Engineer: The target is a copper ion binding protein from Actinomycetota: MSQTTYTVTGMTCQHCVLSVTEEVGAIEGVTGVQVDLPTGAVTVTSDREVSADQVRAAVEEAGYQLAS

The starting antibody Fv, numbered sequentially along each chain, is: VH: EVQLVQSGAEVKKPGSSVKVSCKASGYNLIFSRLSWVRQAPGQGLEWMGVIFPAFDLTNYAQKFQGRVTITADESTSTAYMELSSLRSEDTAVYYCARLLTGSSPDSGYWGQGTLVTVSS VL: NFMLTQPHSVSESPGKTVTISCTRSSGSIGSHKVQWYQQRPGSAPTTVIYEDTRRPSGVPDRFSGSIDSSSNSASLTISGLKTEDEADYYCQSEDFSPLLYVFGGGTKLTVL

Predicted structure:
């Protein structure tokens, strides 16, 4: 079980939280997604390695940006 | 591949209940919104309610409030819709569906439908 | 709650273009995403447009969606009509306080 927190920009509403959770949760191996809307923090829990590139692709598909 | 596979057709008497299952595969049911939608013969689509298990969120159309219960079981990747106090007007095809925004495979976003017939 | 109003039916000849409207009764259509579904007789609906304008994989680019904020409506446009496009079409939109979804009444497309 590993856990990584990313910063996501462009999330301004609760709908954003649902969309990000759906896209990131679709990544193989993801077992948990926690979004803190005020800070843009997205914490990904997984049972296998999940790359930053996979998270970036999911966040961009939801319509937002992953900060480096 | 995303698939939603529903339980088989049912014939029910007025006043009884029906529980329709929807087994999800190819994605994690917990991280997605799932809706139930019905369609009476010759009629349009009618939204009944939604579940988003990751947020413990359920909400029902006002017309069905008090008669419908939508649940999900993570261990079996299966969602359920139970409609009680059935009447002949509840005769319809019932669908589970992902009515979400965002990307994902477009096939398999609707279940195949479950015909529920309510007759005396 | 809000309503989505669609024409009951539209018809057009093969090879031509048809547009199906979907007008939202309250709240701004531009503030919420619109989906379009195609349903052939005896089949489950399938998505042809999501998030106002996007096509799922496998949907031909002759299907397009648009939003007109001035009329508070969405439109599905099908160009190069084929007889296989004959189906019922539903628009669907949402609200978030509370989370709910609404379908339009459906439009029967006939390809003559």
């Amino acid at each position: 079980m590993s856990q990584t927190t990313y910063t996501v920009t462009g999330m301004t509403c609760q709908h954003c939280v649902l969309s990000v959770t759906e896209e990131v949760g679709a990544i193989e191996g993801v077992t948990g997604v926690q979004v803190d809307l005020p800070t843009g923090a997205v914490t990904v829990t997984s049972d296998r390695e999940v790359s930053a590139d996979q998270v970036r692709a999911a966040v961009e598909e939801a319509g937002y940006q992953l900060a480096s | 591949e995303v698939q939603l596979v529903q339980s088989g057709a049912e014939v029910k008497k007025p006043g009884s209940s029906v529980k329709v299952s929807c087994k999800a595969s190819g994605y994690n049911l917990i991280f997605s919104r799932l809706s139930w939608v019905r369609q009476a013969p010759g009629q349009g689509l009618e939204w009944m309610g939604v579940i988003f298990p990751a947020f413990d969120l359920t909400n029902y159309a006002q017309k069905f409030q008090g008669r419908v219960t939508i649940t999900a079981d993570e261990s079996t990747s299966t969602a359920y819709m139970e409609l009680s106090s059935l009447r002949s007007e509840d005769t319809a095809v019932y669908y589970c569906a992902r009515l979400l925004t965002g990307s994902s495979p477009d096939s398999g976003y609707w279940g195949q439908g479950t015909l529920v017939t309510v007759s005396s | 709650n809000f309503m989505l109003t669609q024409p009951h039916s539209v018809s057009e000849s093969p090879g031509k273009t048809v547009t199906i409207s979907c007008t939202r009764s309250s709240g701004s259509i531009g503030s919420h995403k619109v989906q379009w579904y195609q349903q052939r007789p005896g089949s489950a609906p399938t998505t042809v447009i999501y998030e106002d304008t996007r096509r799922p994989s496998g949907v031909p680019d002759r299907f397009s969606g648009s939003i007109d904020s001035s009329s508070n409506s969405a439109s599905l446009t099908i160009s190069g009509l084929k007889t296989e496009d004959e189906a019922d079409y539903y628009c669907q939109s949402e609200d978030f306080s509370p989370l709910l979804y609404v379908f339009g009444g459906g439009t029967k497309l006939t390809v003559l």

Analyst: All structures and binding changes here are computed predictions, not measurements.

Engineer: What does heavy Phe52Trp do in CDR-H2?

Analyst: It is a far poorer predicted binder than the start. Phenylalanine lies against the target's helix at Leu18, Thr21 and Glu22. With tryptophan, the model finds no reliable binding arrangement, perhaps because the larger ring does not fit.

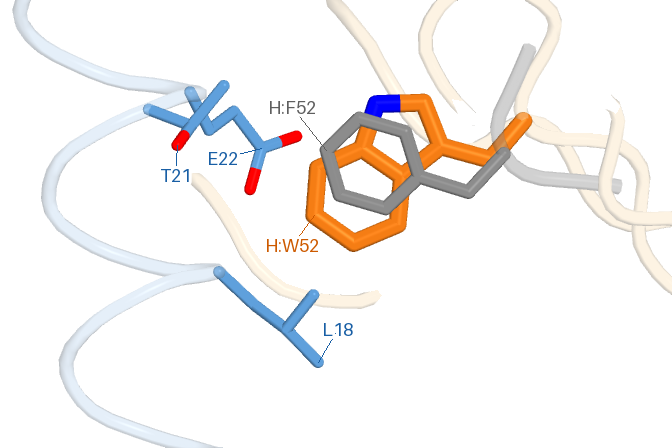
Heavy Phe52Trp, with the old side chain gray, the new one orange, and target Leu18, Thr21 and Glu22 blue. Throughout, dashed lines are the polar contacts of just the one model drawn; a bond that most other predictions lack is treated as absent in the text.

Engineer: And heavy Ser103Tyr, in CDR-H3?

Analyst: It scores about level with the start, which remains the incumbent. A backbone hydrogen bond to target Glu23 gives way to a glancing contact with target Glu61, while heavy Ser32 gains a hydrogen bond to target Glu22. These changes may cancel.

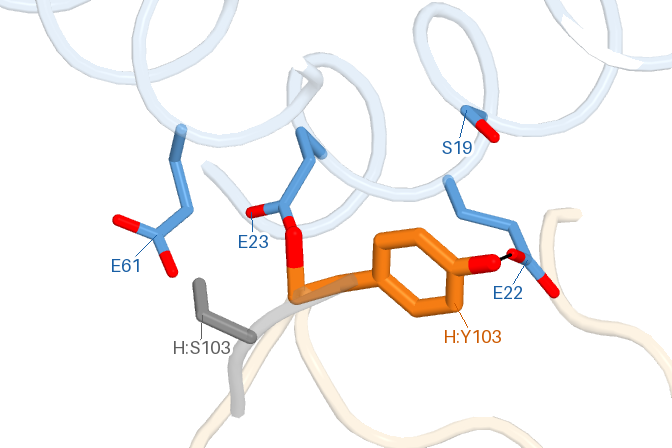
Heavy Ser103Tyr with target Glu22, Glu23 and Glu61.

Engineer: What about light Glu94Tyr, in CDR-L3?

Analyst: The predicted effect is neutral, so it is not kept. Glutamate only grazes target His15, and tyrosine finds no lasting partner. Target Glu61 loses its salt bridge with light Arg54, but its backbone gains a hydrogen bond with heavy Ser103.

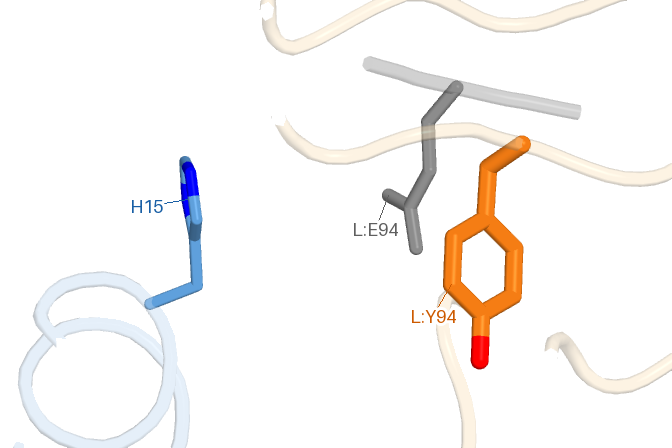
Light Glu94Tyr with target His15.

Engineer: How does heavy Asp106Tyr fare in CDR-H3?

Analyst: It scores above the start and becomes the incumbent. Aspartate has no stable target contact, whereas tyrosine rests on target Ala26. An aromatic ring plausibly suits that small nonpolar patch better than a carboxylate.

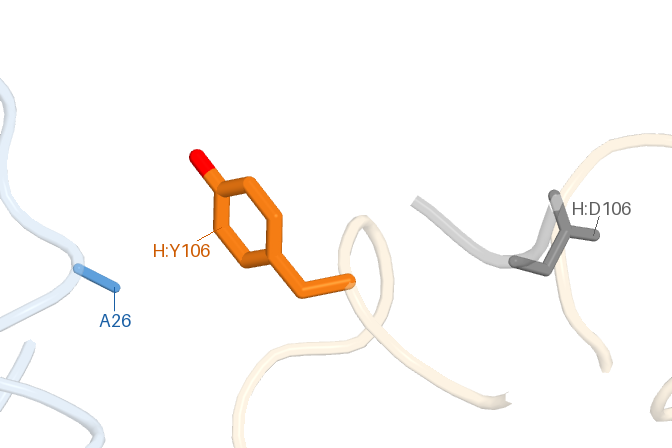
Heavy Asp106Tyr near target Ala26, with the old binder laid onto the new pose.

Engineer: With heavy Tyr106 in place, what does heavy Phe52Trp do?

Analyst: It is again expected to reduce affinity sharply and is discarded. Packing against target Leu18, Thr21 and Glu22 gives way to an uncertain placement, suggesting the difficulty lies with tryptophan at this site.

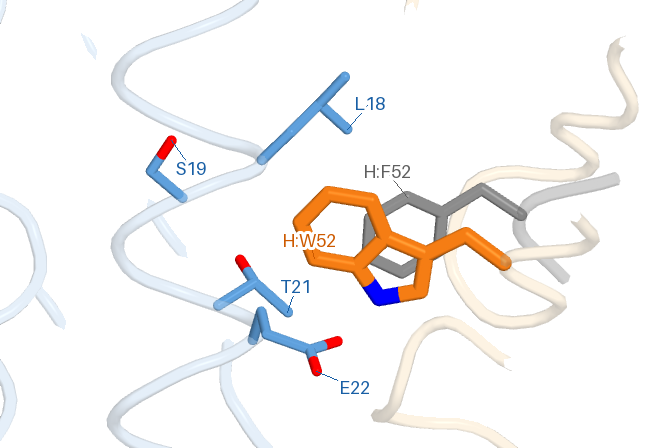
Heavy Phe52Trp with target Leu18, Ser19, Thr21 and Glu22.

Engineer: Suppose heavy Phe31Val in CDR-H1 comes with light Phe96His in CDR-L3?

Analyst: That variant scores below the incumbent and is dropped. Valine keeps target Gly25 but loses phenylalanine's packing on target Thr31 and Gly32. The new histidine retains contact with target His15 and adds a hydrogen bond, and heavy Asn28 bonds to target Thr31's backbone. Lost packing may outweigh such gains, but neither mutation is isolated.

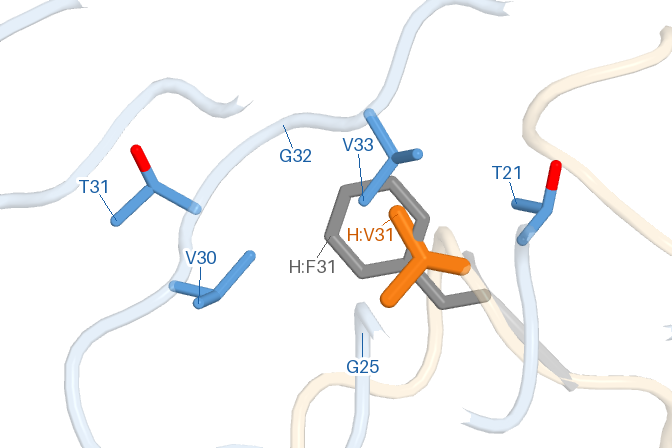
Heavy Phe31Val with target Gly25, Thr31 and Gly32.

Engineer: What happens with heavy Arg33Ile, in CDR-H1?

Analyst: The predicted effect is negative, so arginine stays. Isoleucine preserves the backbone hydrogen bond and packing with target Glu22, but loses the salt bridge and the contact with target Leu18. The binder shifts, and heavy Phe52 leaves target Glu22. Heavy Arg98 pairs with that glutamate instead, apparently without fully compensating.

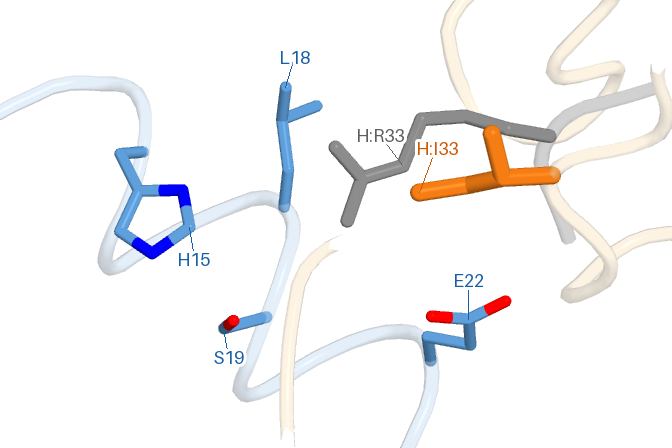
Heavy Arg33Ile with target Leu18 and Glu22.

Engineer: And heavy Phe31His together with heavy Leu100Tyr?

Analyst: By the model, this pair is less likely to bind, so the incumbent stands. Histidine keeps the contacts with target Gly25, Thr31 and Gly32 and hydrogen-bonds to target Val33's backbone. At heavy 100, in CDR-H3, either residue merely brushes target Glu22. The contacts do not explain the decline.

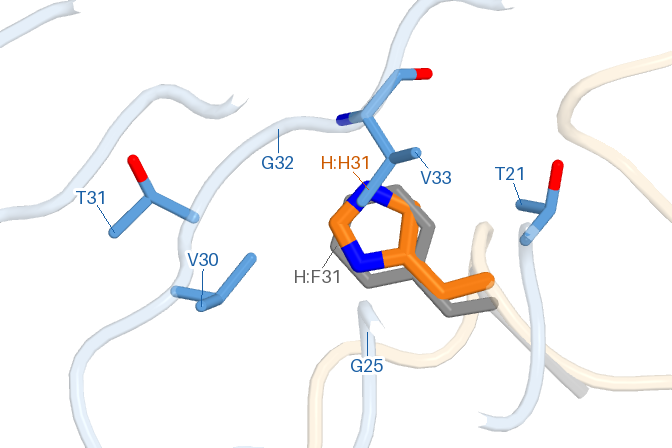
Heavy Phe31His with target Gly25, Thr31, Gly32 and Val33.

Engineer: What about heavy Arg33Tyr plus light Arg54His, the latter in CDR-L2?

Analyst: The variant scores far below the incumbent and is set aside. The heavy and light arginines form salt bridges with target Glu22 and Glu61, respectively, and without them no dependable complex emerges. Removing both positive charges beside an acidic surface is a plausible cause, though their shares are unknown.

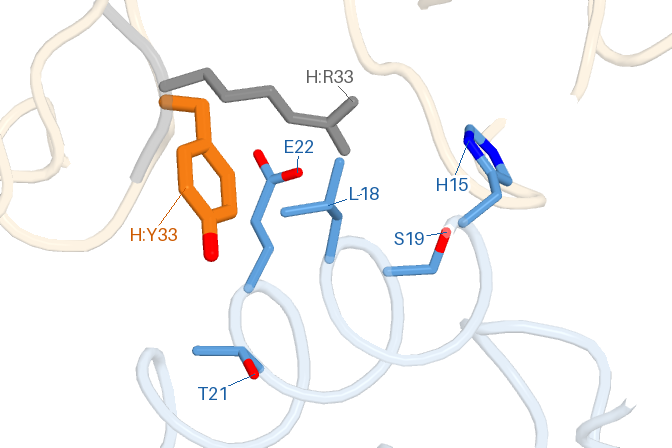
Heavy Arg33Tyr with target Leu18, Thr21 and Glu22.

Engineer: How does heavy Phe31Leu fare alongside the CDR-L3 mutation light Pro98Lys?

Analyst: This is a better predicted binder, and both mutations carry forward. Leucine holds target Gly25 and Gly32 while releasing Thr31. Where proline has no steady partner, lysine reaches target His15 and hydrogen-bonds to target Ser19. Heavy Ser32 also bonds to target Glu22, and light Leu99 meets target Leu18. This comparison cannot divide the credit.

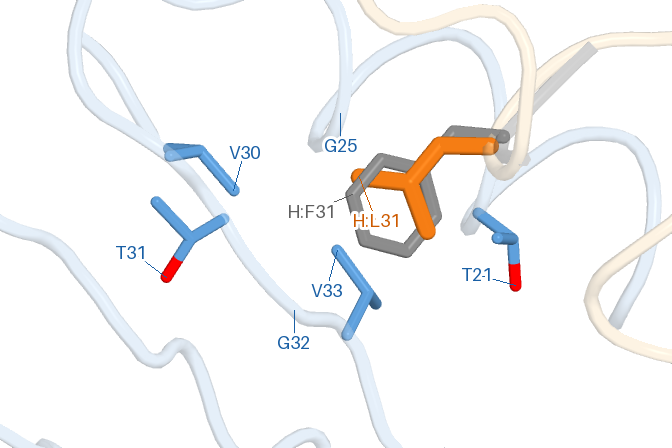
Heavy Phe31Leu with target Gly25, Thr31 and Gly32.

Engineer: What does heavy Phe52Leu do?

Analyst: Its predicted effect is strongly negative, so phenylalanine remains. Leucine touches target Leu18 but loses Thr21 and Glu22, and heavy Ser32's hydrogen bond to that glutamate disappears. Since tryptophan also fares badly, the site seems to need phenylalanine's particular size and shape.

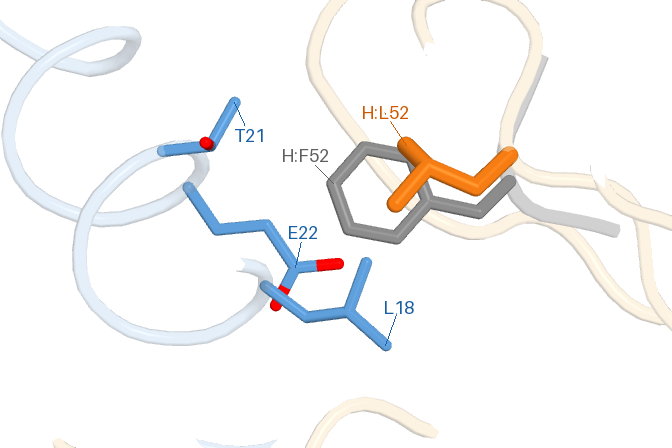
Heavy Phe52Leu with target Leu18, Thr21 and Glu22.

Engineer: And heavy Arg33His?

Analyst: It is expected to reduce affinity greatly and is not adopted. Histidine hydrogen-bonds to target Glu22 but lacks arginine's salt bridge and packing. Heavy Phe52 loses target Thr21, although heavy Leu57 and light Phe96 pick up target Leu18. Like isoleucine and tyrosine, histidine probably cannot supply the same reach and positive charge.

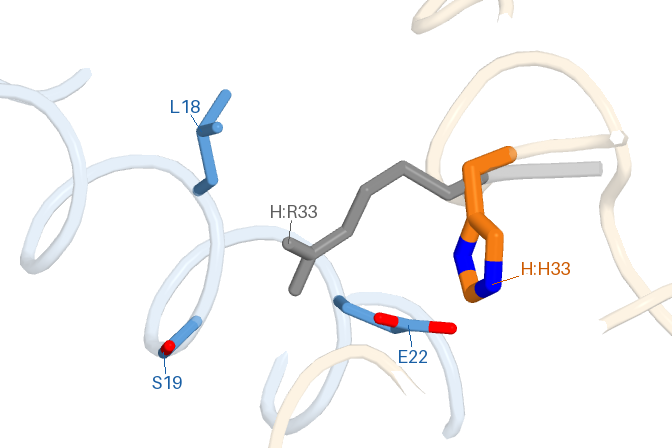
Heavy Arg33His with target Leu18, Ser19 and Glu22.

Engineer: What if heavy Leu31Phe restores the original residue while light Lys98 stays?

Analyst: The reversion scores below the incumbent, so leucine earns its place in this background. Phenylalanine touches target Thr31 and Val33 as well as Gly25 and Gly32, and light Ser97 gains a backbone hydrogen bond to target His15. These broader contacts leave the result unexplained.

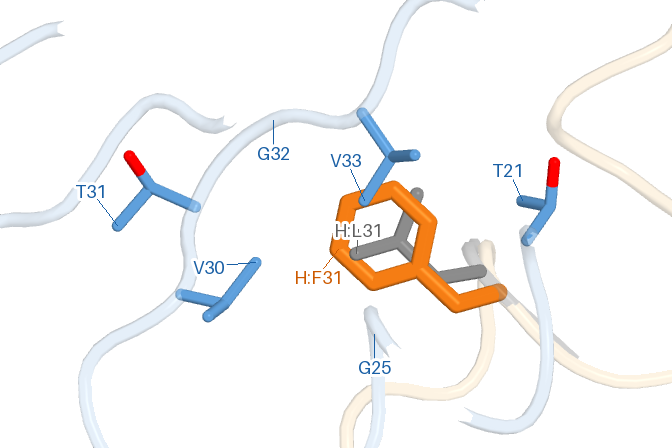
Heavy Leu31Phe with target Gly25, Thr31, Gly32 and Val33.

Engineer: How about heavy Ser104Asn, in CDR-H3?

Analyst: Predicted binding is essentially unchanged, and serine stays. It only skims target Glu23 and Ala26, and asparagine makes no persistent contact, so little seems to depend on this side chain.

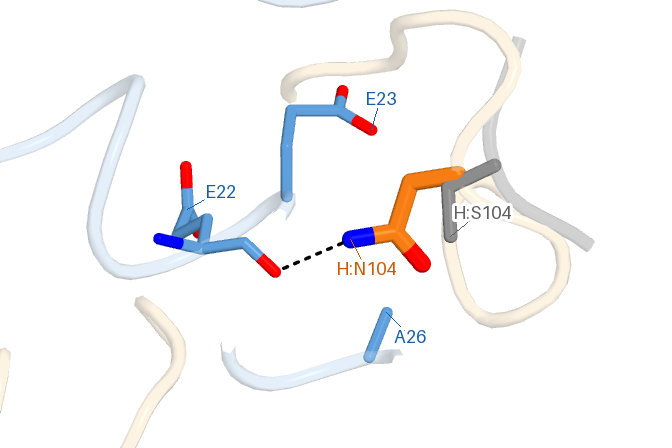
Heavy Ser104Asn with target Glu23 and Ala26.

Engineer: And next door, heavy Ser103Arg?

Analyst: It scores about the same as the incumbent and is not retained. Serine's faint contacts with target Glu23 and Glu61 become packing against Glu23. No salt bridge appears, which may be why the added charge brings no clear benefit.

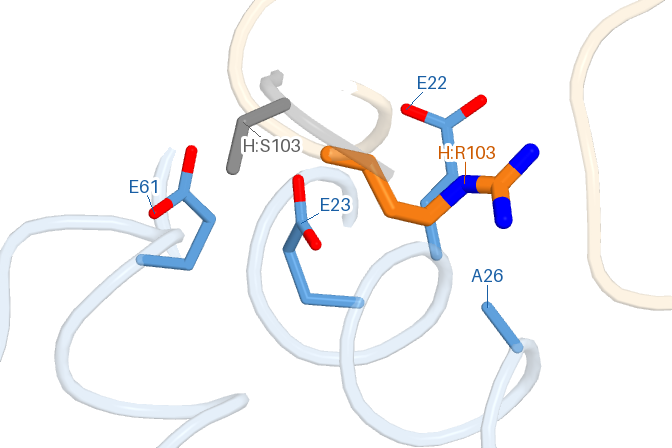
Heavy Ser103Arg with target Glu23 and Glu61.

Engineer: What does heavy Ala54Tyr do in CDR-H2?

Analyst: It is expected to enhance affinity and joins the incumbent. Alanine has no consistent target contact. Tyrosine spans target Thr21 in the helix and Gly32 and Val33 in the strand, hydrogen-bonding to that valine's backbone. Heavy Leu31 moves from target Gly32 to Val30 and Thr31. A large ring with a polar tip plausibly suits this exposed strand.

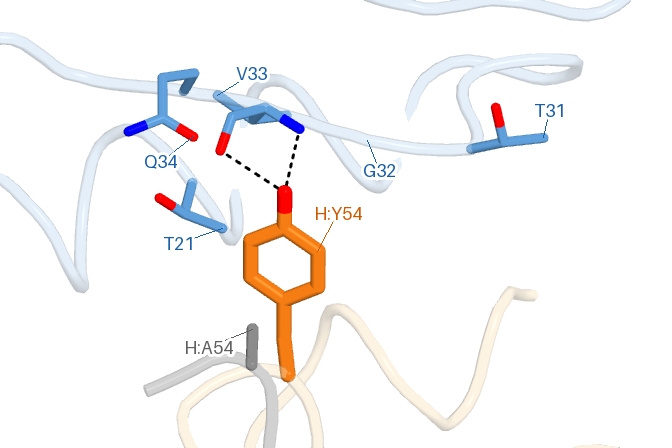
Heavy Ala54Tyr with target Thr21, Gly32 and Val33.

Engineer: And heavy Ser32Ile, in CDR-H1?

Analyst: That variant is much less likely to bind, by the model, so serine is kept. Its hydrogen bond to target Glu22 becomes nonpolar packing. Crowding a carboxylate with a branched hydrocarbon is probably costly, even though heavy Arg98 gains a salt bridge to it.

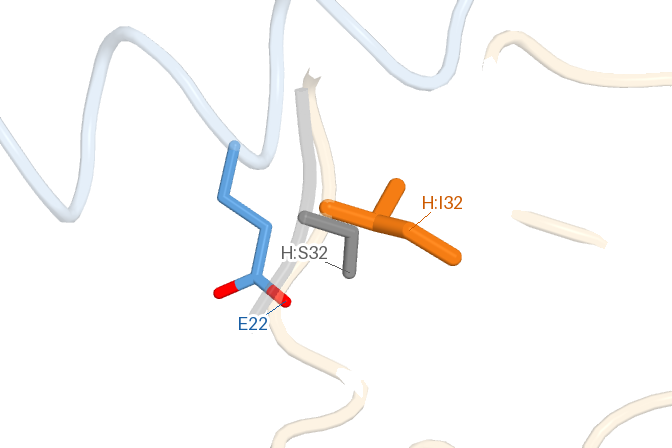
Heavy Ser32Ile with target Glu22.

Engineer: Which design is best overall?

Analyst: The one carrying heavy Phe31Leu, Ala54Tyr and Asp106Tyr with light Pro98Lys. It is a far better predicted binder than the start, with a confidently modelled interface: VH: EVQLVQSGAEVKKPGSSVKVSCKASGYNLILSRLSWVRQAPGQGLEWMGVIFPYFDLTNYAQKFQGRVTITADESTSTAYMELSSLRSEDTAVYYCARLLTGSSPYSGYWGQGTLVTVSS VL: NFMLTQPHSVSESPGKTVTISCTRSSGSIGSHKVQWYQQRPGSAPTTVIYEDTRRPSGVPDRFSGSIDSSSNSASLTISGLKTEDEADYYCQSEDFSKLLYVFGGGTKLTVL

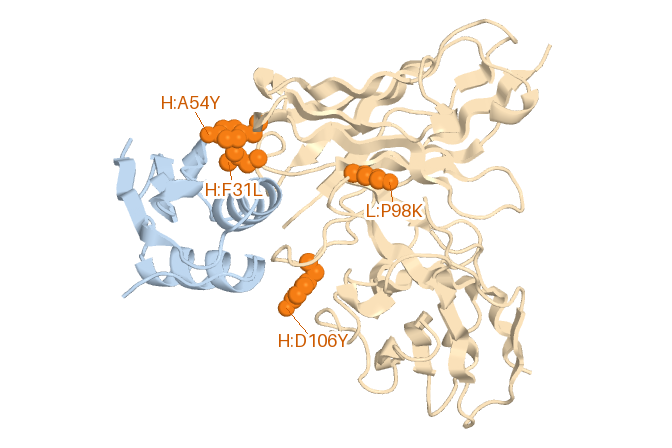
The final complex, with the target pale blue, the binder pale orange and side chains that differ from the start as orange spheres.

Engineer: What does this target want from a binder?

Analyst: The predictions favor surrounding target Glu22 with a long, positive arginine at heavy 33 and a small, hydrogen-bonding serine at heavy 32. They favor phenylalanine at heavy 52, covering target Leu18 and Thr21 alongside heavy Phe55. Toward the strand, they prefer leucine at heavy 31 and tyrosine at heavy 54. Tyrosine also helps at heavy 106, while light Lys98 is supported only as part of a pair. Light Phe96 against target His15 and light Arg54 against target Glu61 persist, though neither is changed alone.

The predictions argue against resizing heavy Phe52, removing heavy Arg33's charge or putting nonpolar bulk at heavy 32. They show little to gain from the mutations at heavy 103, heavy 104 and light 94, and extra contacts alone do not ensure a better predicted binder.